Designing a minibinder for a bacterial peptidase A2 domain-containing protein

Target sequence: MEIEFDFRAEGSGLFGAIRRPVARVVLERGQVKLPEIFYVDSGADVTLIPLSVGELLGFTILRTHEITEIKGIGEKGVPILIRRLKMWLGDYGFTARVAWCLTEGVPPLLGREDVFKLFSITFERNRATVIRTA

Starting binder, 85 residues: MELTAAEERIIAIAERRFAGTGAYLYVGTDADGTRPTLWVTVRPADLNARVRREVEATRALARELGAPRLRVVLQETDRPPVAEN

Structure prediction before any mutation:
């Protein structure tokens, strides 16, 4: 498999405009298939999805001990639940553990765990992300 | 993580005191797995003086009732629209 995604242009107060690496990923749980744009982030240990995305996939929140916290997203730690999720890059399907963030202030991030071992990922001249099976 | 009786009591009091404020209360653990944490999560439109006072009151109650490991965190975030069904 080989698939290419153009970087996404975004505004920046410091630089006017910047370009960020992204991938289009289809998330699947049961009969739900949900396309999302993920930032591809080699600095992230784990893949993140925001609250609304997990709710659309049918994830539920329990008042239990499973809620934990991740740091480094913002000033404060973010409460999360770890969930296993089927993901698709084009027609290539894989399962990854994701952090379902219990806040909406977190963008979808494609991180290293369960993901980077499957692919060769190339960032081509600040223009495109090229993802190949390894 | 097992909650102590004091921690459970404080959380139950908080659930009542935040009722009607629009806050979502989540209970879990901090990043190190050592401290139970109560997140008080609000939309920007629901953040007001009452919410701030109740967060501080809950922190004070934790100190007064001997629950020093309970963290209380005020978190501001937009909430997605409720799914239609």
């Amino acid at each position: 498999m080989e698939i290419e995604f153009d970087f996404r242009a975004e505004g920046s107060g410091l630089f006017g405009a910047i370009r960020r690496p992204v991938a289009r990923v289809v998330l699947e749980r049961g009969q739900v298939k949900l396309p999302e744009i993920f930032y591809v982030d080699s600095g992230a240990d784990v893949t993140l999805i925001p609250l609304s995305v997990g709710e659309l996939l049918g994830f539920t929140i329990l008042r239990t001990h499973e809620i934990t916290e991740i740091k480094g997203i913002g000033e404060k730690g973010v409460p999360i639940l770890i969930r296993r999720l089927k993901m698709w890059l084009g027609d290539y399907g894989f399962t990854a553990r994701v952090a379902w963030c219990l806040t909406e202030g977190v963008p979808p991030l494609l991180g290293r765990e369960d993901v980077f071992k499957l692919f060769s990922i190339t960032f081509e001249r600040n223009r495109a992300t090229v993802i190949r099976t390894a | 993580m097992e909650l102590t009786a004091a921690e459970e009591r404080i959380i139950a009091i908080a659930e009542r005191r935040f009722a009607g404020t629009g806050a979502y209360l989540y209970v879990g653990t901090d990043a190190d797995g050592t401290r139970p944490t109560l997140w008080v999560t609000v939309r920007p439109a629901d953040l007001n003086a009452r919410v701030r006072r109740e967060v501080e009151a809950t922190r004070a109650l934790a100190r007064e009732l001997g629950a020093p490991r309970l963290r209380v965190v005020l978190q501001e975030t937009d909430r997605p629209p409720v799914a239609e069904n």

The site lies mainly between target residues Leu51 and Pro79, where a helix is followed by loops and strands, and also takes in the target loop from Leu102 to Glu104. It mixes hydrophobic, polar and charged side chains. Every structure and binding effect described here is a computed prediction, not a measurement.

Each variant is built on the current lead and compared with it, and every replacement is in the binder. The first lead is the starting design, which has no reliably modelled position on the target.

Q: Is the Ile11→Tyr + Arg71→Trp variant predicted to be a stronger binder than the current lead?

A: No, weaker. It puts large aromatic rings in the first helix and third strand and removes a positive charge. Neither design docks convincingly, so contacts cannot explain the decline.

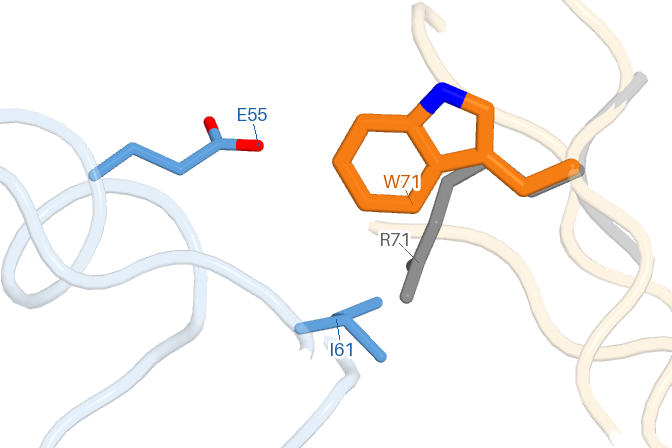
Arg71→Trp near target Glu55 and Ile61, with the old binder overlaid on the new pose; close-ups show the old side chain in gray, the new in orange and target residues in blue. Only one of the repeated predictions is pictured each time, with dashes for its possible hydrogen bonds; some don't hold up in repeat predictions, and the text doesn't count them.

Q: How does Glu2→Arg + Leu74→Gln alter the way the binder recognises the target?

A: Predicted recognition is essentially unchanged. Gln74, in the third strand, makes a backbone hydrogen bond to target Lys76, while Arg2, in the opening loop, finds no lasting partner. The pair brings no clear gain and is not kept.

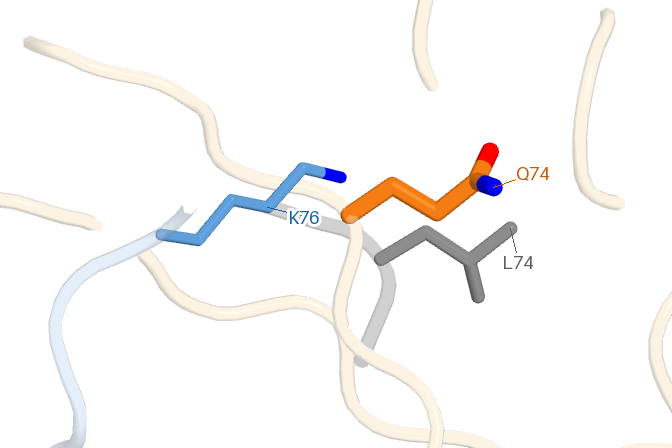
Leu74→Gln beside target Lys76.

Q: Is the Glu2→Tyr + Arg71→Lys variant expected to be worse at binding than the current lead?

A: Yes, worse. Tyrosine removes a negative charge near the start of the chain, and lysine keeps the positive charge at 71 on a smaller head group. The docking stays uncertain and offers no explanation.

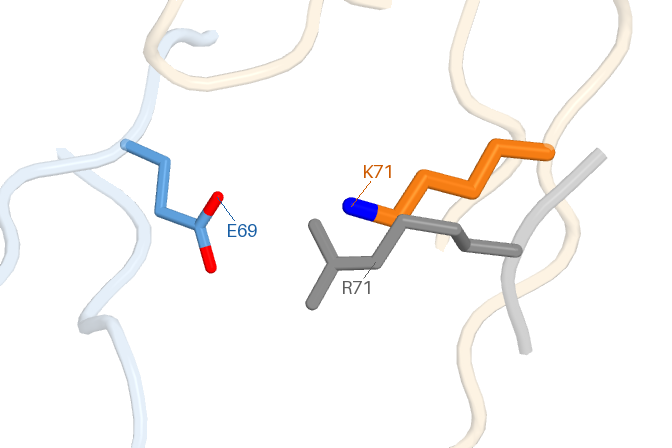
Arg71→Lys with target Glu69.

Q: Does the Tyr26→Lys + Arg71→Tyr variant have stronger predicted binding than the current lead?

A: No, weaker. The first strand trades a ring for a positive charge, and the third does the reverse. Without a dependable pose, the loss cannot be traced to either.

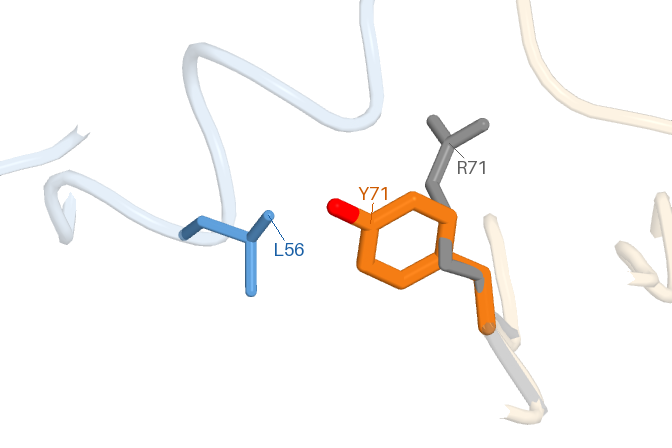
Arg71→Tyr near target Leu56, with the old binder overlaid on the new pose.

Q: What does Val27→Glu + Arg71→Lys do to recognition of the target?

A: Modelled recognition worsens. Valine generally suits a strand better than glutamate does, so the first strand may be less stable. That is only a guess, since position 71 changes too and the binder still has no settled placement.

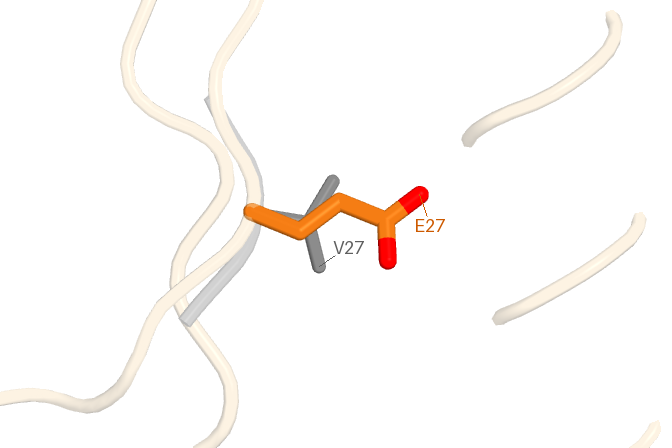
Val27→Glu, with the old binder overlaid on the new pose and no target residue close enough to draw.

Q: Is the Tyr26→Arg variant predicted to bind less well than the current lead?

A: Yes, less well. The pose remains unresolved, but this replacement is made alone. Together with the earlier lysine variant, it hints that a long, positively charged side chain is a poor fit at this first-strand position.

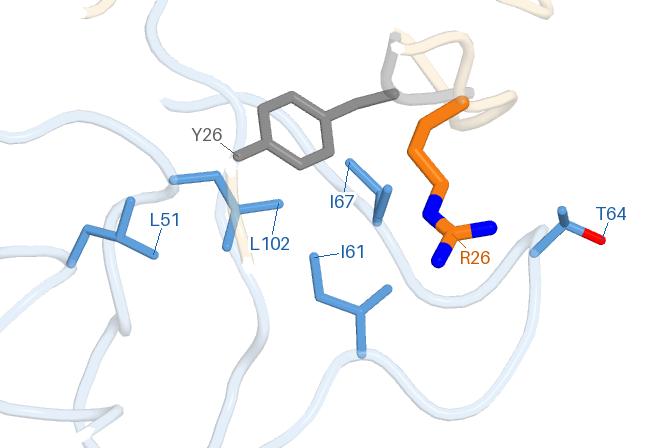
Tyr26→Arg among target Leu51, Ile61, Thr64, Ile67 and Leu102.

Q: Is the Ala31→Glu + Trp39→Tyr variant a stronger binder than the current lead?

A: No, it is predicted to be weaker. A loop gains a negative charge and the second strand gets a smaller ring. Again there are no trustworthy contacts to interpret, and the starting design remains the lead.

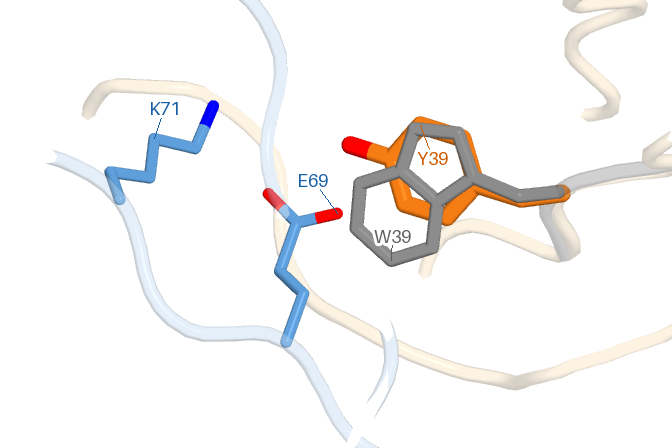
Trp39→Tyr near target Glu69 and Lys71, with the old binder overlaid on the new pose.

Q: How does Gln75→Phe + Asp78→Glu affect the way the binder recognises the target?

A: Predicted recognition improves greatly. The binder now takes a defined position, with Phe75 in the third strand resting against target Pro79 and Thr103. Glu78, in the following loop, has no persistent contact. A flat, nonpolar ring suits a proline surface better than a polar amide does, making Phe75 the likelier cause, although it is not tested alone. This variant becomes the current lead.

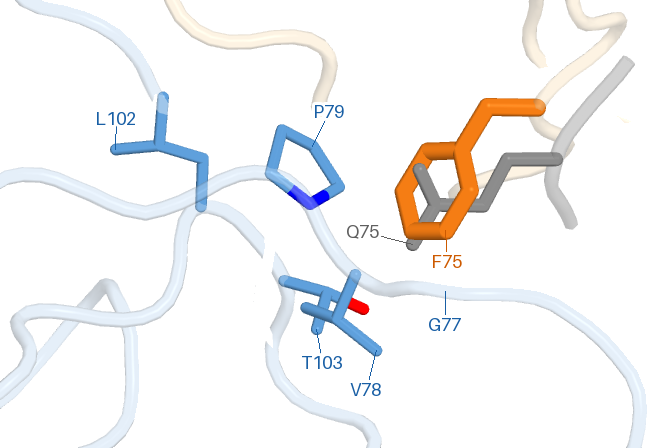
Gln75→Phe with target Gly77, Val78, Pro79, Leu102 and Thr103.

Q: Is the Asp30→Asn + Arg71→Ile variant modelled as worse at binding than the current lead?

A: Yes, far worse. In the lead, Arg71 forms a salt bridge with target Glu69, which uncharged isoleucine cannot supply. Asn30 keeps its loop's backbone hydrogen bond to target Thr68, while binder Glu84 stops packing against target Thr60. The lost charge pair is a plausible cause, but the asparagine may contribute.

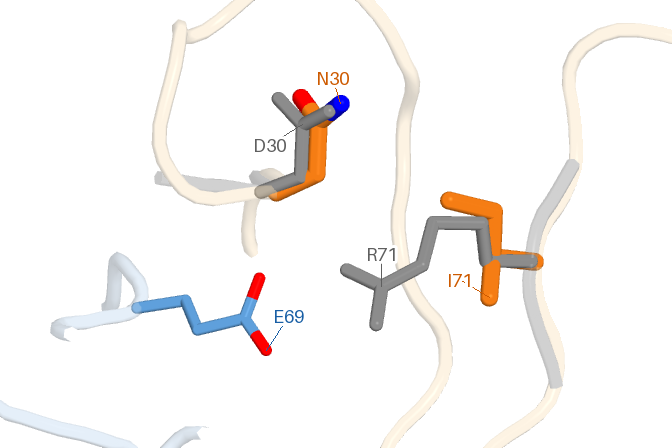
Asp30→Asn + Arg71→Ile near target Glu69.

Q: Does the Asp30→Glu + Val82→Ile variant bind more strongly than the current lead?

A: No, predicted binding is much weaker. Glu30 loses the backbone hydrogen bond to target Thr68 and only grazes that residue and target Glu69 and Lys71. Ile82, in the tail, brushes target Ile61 just as valine does, and binder Pro81 gains packing on target Leu51. The contacts suggest that the longer acid fits poorly at 30, though the two replacements are not separated.

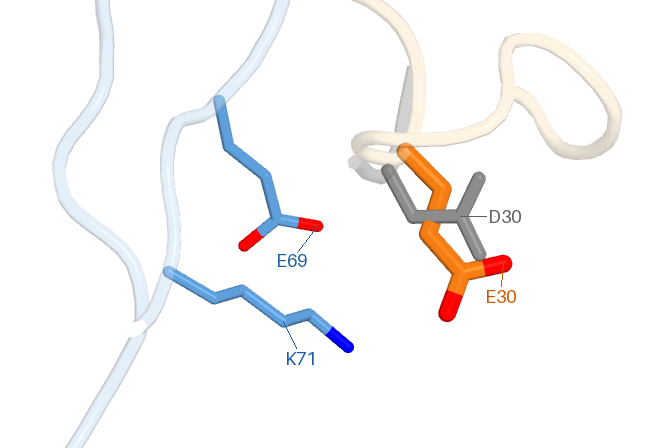
Asp30→Glu near target Glu69 and Lys71.

Q: How does Arg71→Glu change recognition of the target?

A: Computed recognition worsens. The salt bridge to target Glu69 disappears, and an acid now sits where that target acid had a positive partner. Binder Thr29 also switches to a backbone hydrogen bond with target Thr68. As a lone replacement, this supports the inference that Arg71's charge pairing matters.

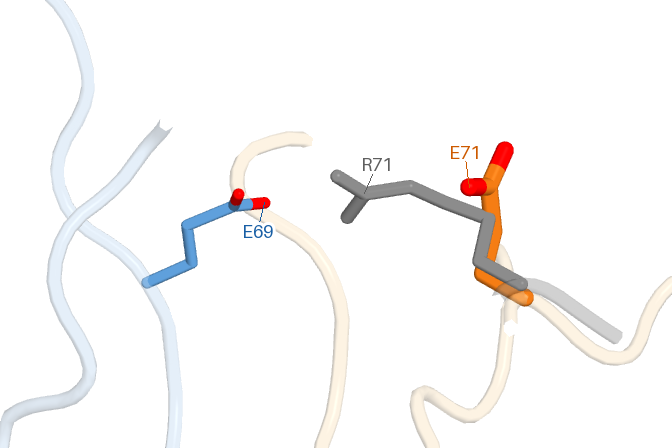
Arg71→Glu with target Glu69.

Q: Is the Arg79→Lys variant expected to be a poorer binder than the current lead?

A: Yes, poorer. In this tail position, both side chains pack against target Leu51 and form a salt bridge with target Glu55, so the contacts do not explain the difference. Arginine's broad, flat head may pair with the acid more effectively than lysine's amine.

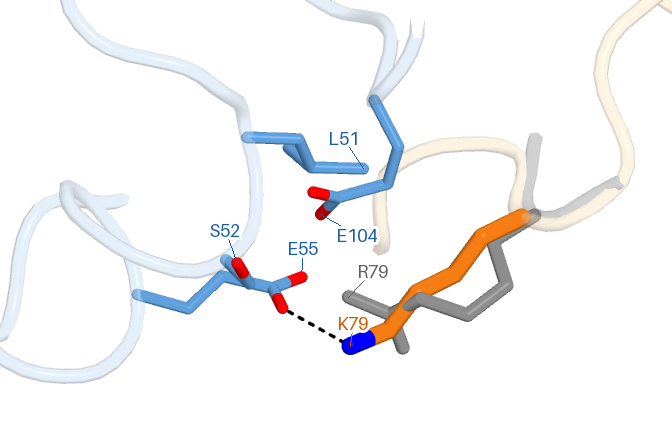
Arg79→Lys among target Leu51, Ser52, Glu55 and Glu104.

Q: Is the Thr29→Leu + Arg79→Trp variant predicted to be a stronger binder than the current lead?

A: No, far weaker. Leu29 keeps its loop's backbone pairing with target Ile67 and extends it to target Glu69, but lacks threonine's hydroxyl and loses the hydrogen bond to target Thr68. Trp79 gives up the salt bridge to target Glu55 and only skims target Leu51 and Glu104. Binder Glu84 also loses its backbone pairing with target Ile61. Hydrophobic bulk seems a poor trade for these polar links, though neither replacement can be singled out.

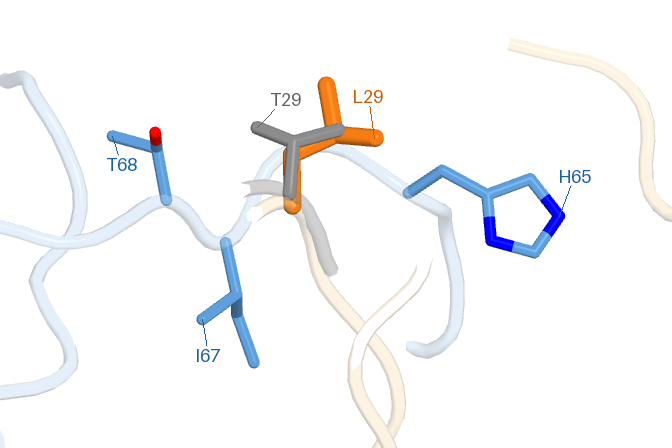
Thr29→Leu beside target His65, Ile67 and Thr68.

Q: What effect does Leu74→Tyr + Arg79→Glu have on recognition of the target?

A: Predicted recognition worsens. Tyr74, like leucine, hardly reaches target Lys76. Glu79 loses the salt bridge to target Glu55 and most of the contact with target Leu51, and an acid is probably unwelcome near target Glu55 and Glu104. New packing of binder Phe75 on target Val78, and of binder Pro81 on target Leu51, does not compensate.

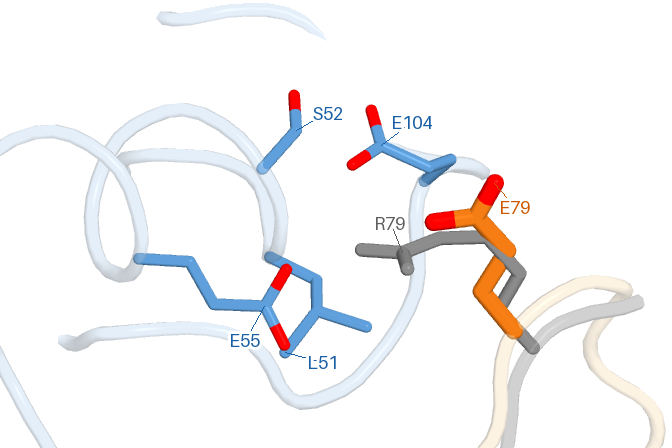
Arg79→Glu among target Leu51, Ser52, Glu55 and Glu104.

Q: Is the Asp30→Val + Arg71→Lys variant worse at binding than the current lead?

A: Yes, far worse in the prediction. The binder no longer docks reliably, so neither Asp30's backbone hydrogen bond to target Thr68 nor Arg71's salt bridge to target Glu69 has a clear counterpart. Keeping a positive charge at 71 is not enough here, but either replacement could be responsible.

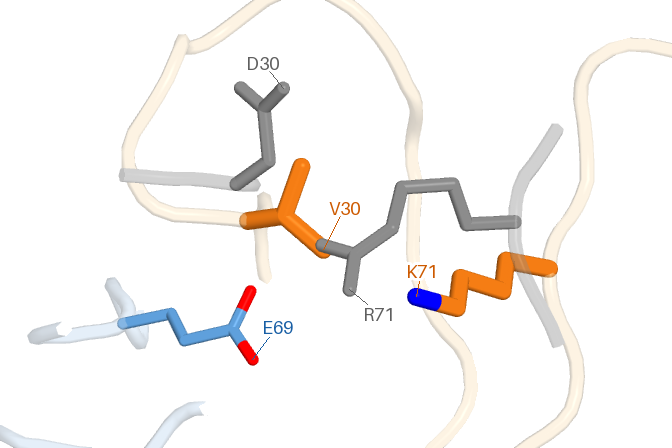
Asp30→Val + Arg71→Lys near target Glu69.

Q: Does the Tyr26→Leu + Pro80→Leu variant have stronger modelled binding than the current lead?

A: Yes, stronger. Where Tyr26 packs only on target Ile67, Leu26 also reaches target Pro79 and Leu102, a hydrophobic patch that plausibly suits a branched, nonpolar side chain. In the tail, Leu80 lightly touches target Leu51, where proline has no steady contact, and may also free the backbone.

Binder Phe75 gains packing on target Val78, and binder Arg79 on target Ser52. Binder Thr29, Pro81 and Glu84 lose contacts with target Thr68, Leu102 and Thr60, respectively. The credit belongs to the pair, and this variant becomes the current lead.

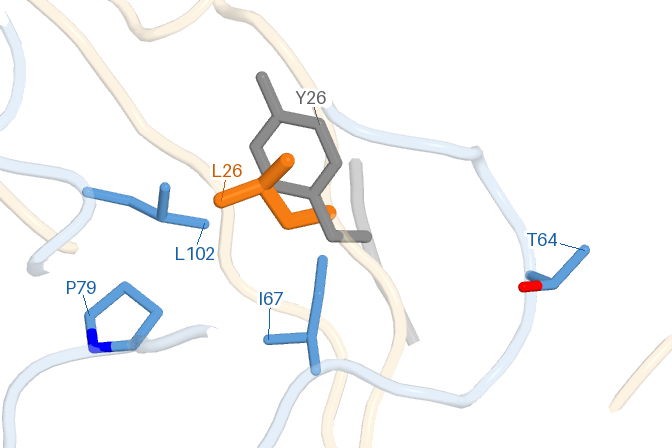
Tyr26→Leu among target Thr64, Ile67, Pro79 and Leu102.

Q: How does Trp39→Tyr alter the way the binder recognises the target?

A: Modelled recognition worsens. Trp39, in the second strand, lies across target Ile67, Glu69 and Pro79. Tyrosine hydrogen-bonds to that glutamate but keeps only the packing on the proline. Binder Leu26 loses target Pro79 and Leu102, and binder Ala31 loses its backbone hydrogen bond to target Glu69, although binder Pro81 and Glu84 regain their earlier packing. Tryptophan's broader surface appears to be worth more than the new hydrogen bond.

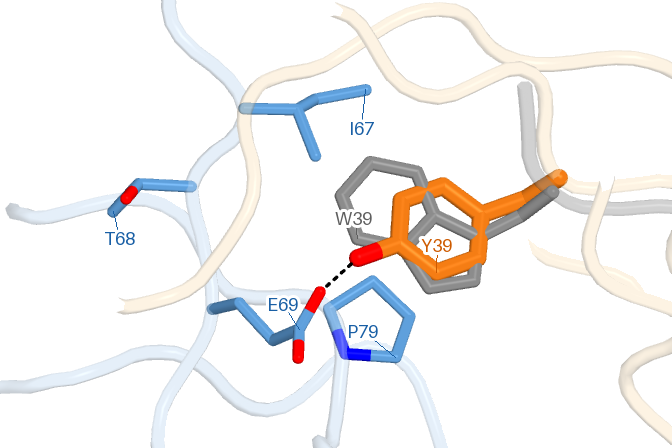
Trp39→Tyr with target Ile67, Thr68, Glu69 and Pro79.

Q: Is the Tyr24→Trp variant predicted to be worse at binding than the current lead?

A: Yes, worse. Neither ring makes a sustained target contact from this first-strand position. Binder Leu26 slips off target Leu102 and binder Arg79 off target Ser52, so the effect may be indirect, but these small shifts do not establish a cause.

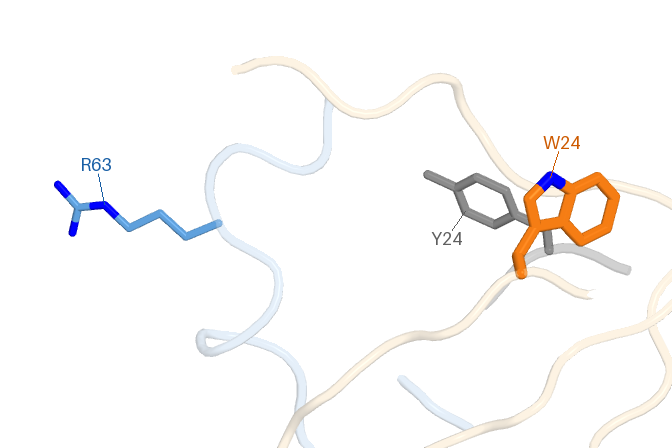
Tyr24→Trp near target Arg63.

Q: Is the Ala83→Tyr variant expected to be a stronger binder than the current lead?

A: Yes, stronger. Alanine at this tail position has no regular partner, whereas tyrosine packs against target Ile61, Leu62, Arg63 and Ile67. Its ring probably covers nonpolar surface that a methyl group cannot reach. Nearby, binder Pro81 regains target Leu102, and binder Glu84 packs against and hydrogen-bonds to target Thr60. The gain comes despite binder Leu26 losing target Pro79 and Leu102, and binder Arg79 losing target Ser52. This variant becomes the current lead.

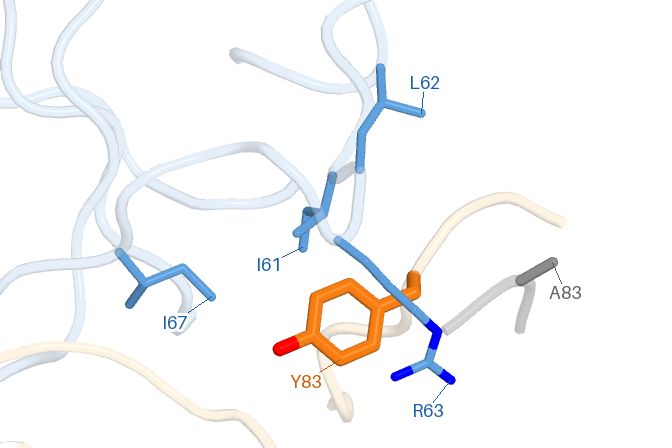
Ala83→Tyr against target Ile61, Leu62, Arg63 and Ile67, with the old binder overlaid on the new pose.

The best design overall carries Tyr26→Leu + Gln75→Phe + Asp78→Glu + Pro80→Leu + Ala83→Tyr. It has a confidently modelled interface and is predicted to bind far better than the starting design.

Final binder: MELTAAEERIIAIAERRFAGTGAYLLVGTDADGTRPTLWVTVRPADLNARVRREVEATRALARELGAPRLRVVLFETERLPVYEN

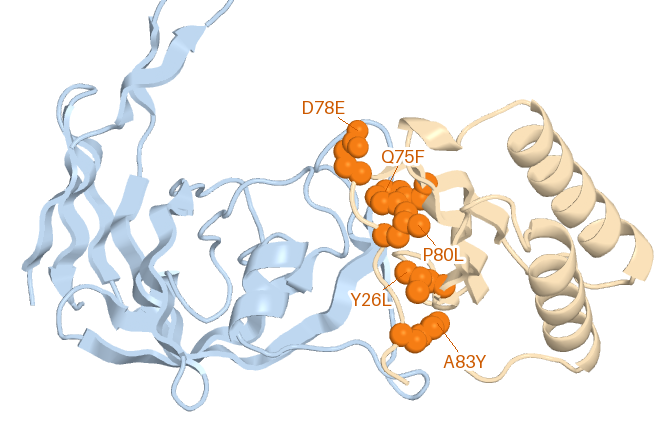
The whole final complex, with the target in pale blue, the binder in pale orange and side chains that differ from the start as orange spheres.

Q: What does this target want from a binder?

A: The predictions favor broad aromatic side chains on its nonpolar surfaces. Binder Trp39 covers target Ile67, Glu69 and Pro79, binder Phe75 covers target Val78, Pro79 and Thr103, and binder Tyr83 covers target Ile61 to Arg63 and Ile67. Binder Leu26 and Pro81 add smaller hydrophobic contacts with target Ile67 and Leu102, respectively. The support for Phe75 and Leu26 comes from paired replacements.

They also favor arginine opposite the target's acids, with binder Arg71 meeting target Glu69, and binder Arg79 meeting target Glu55 and Glu104 while packing on target Leu51. Backbone hydrogen bonds complete the interface, linking binder Met1, Thr29, Ala31 and Glu84 to target Glu66, Ile67, Glu69 and Ile61, respectively. Binder Thr77 hydrogen-bonds to target Thr103.

In the binder, the predictions argue against acids at 71 or 79, lysine at 79, positive charge at 26, a smaller ring at 39 and a larger one at 24. Asp30 is also best kept, since every variant that changes it fares far worse, though always alongside another replacement.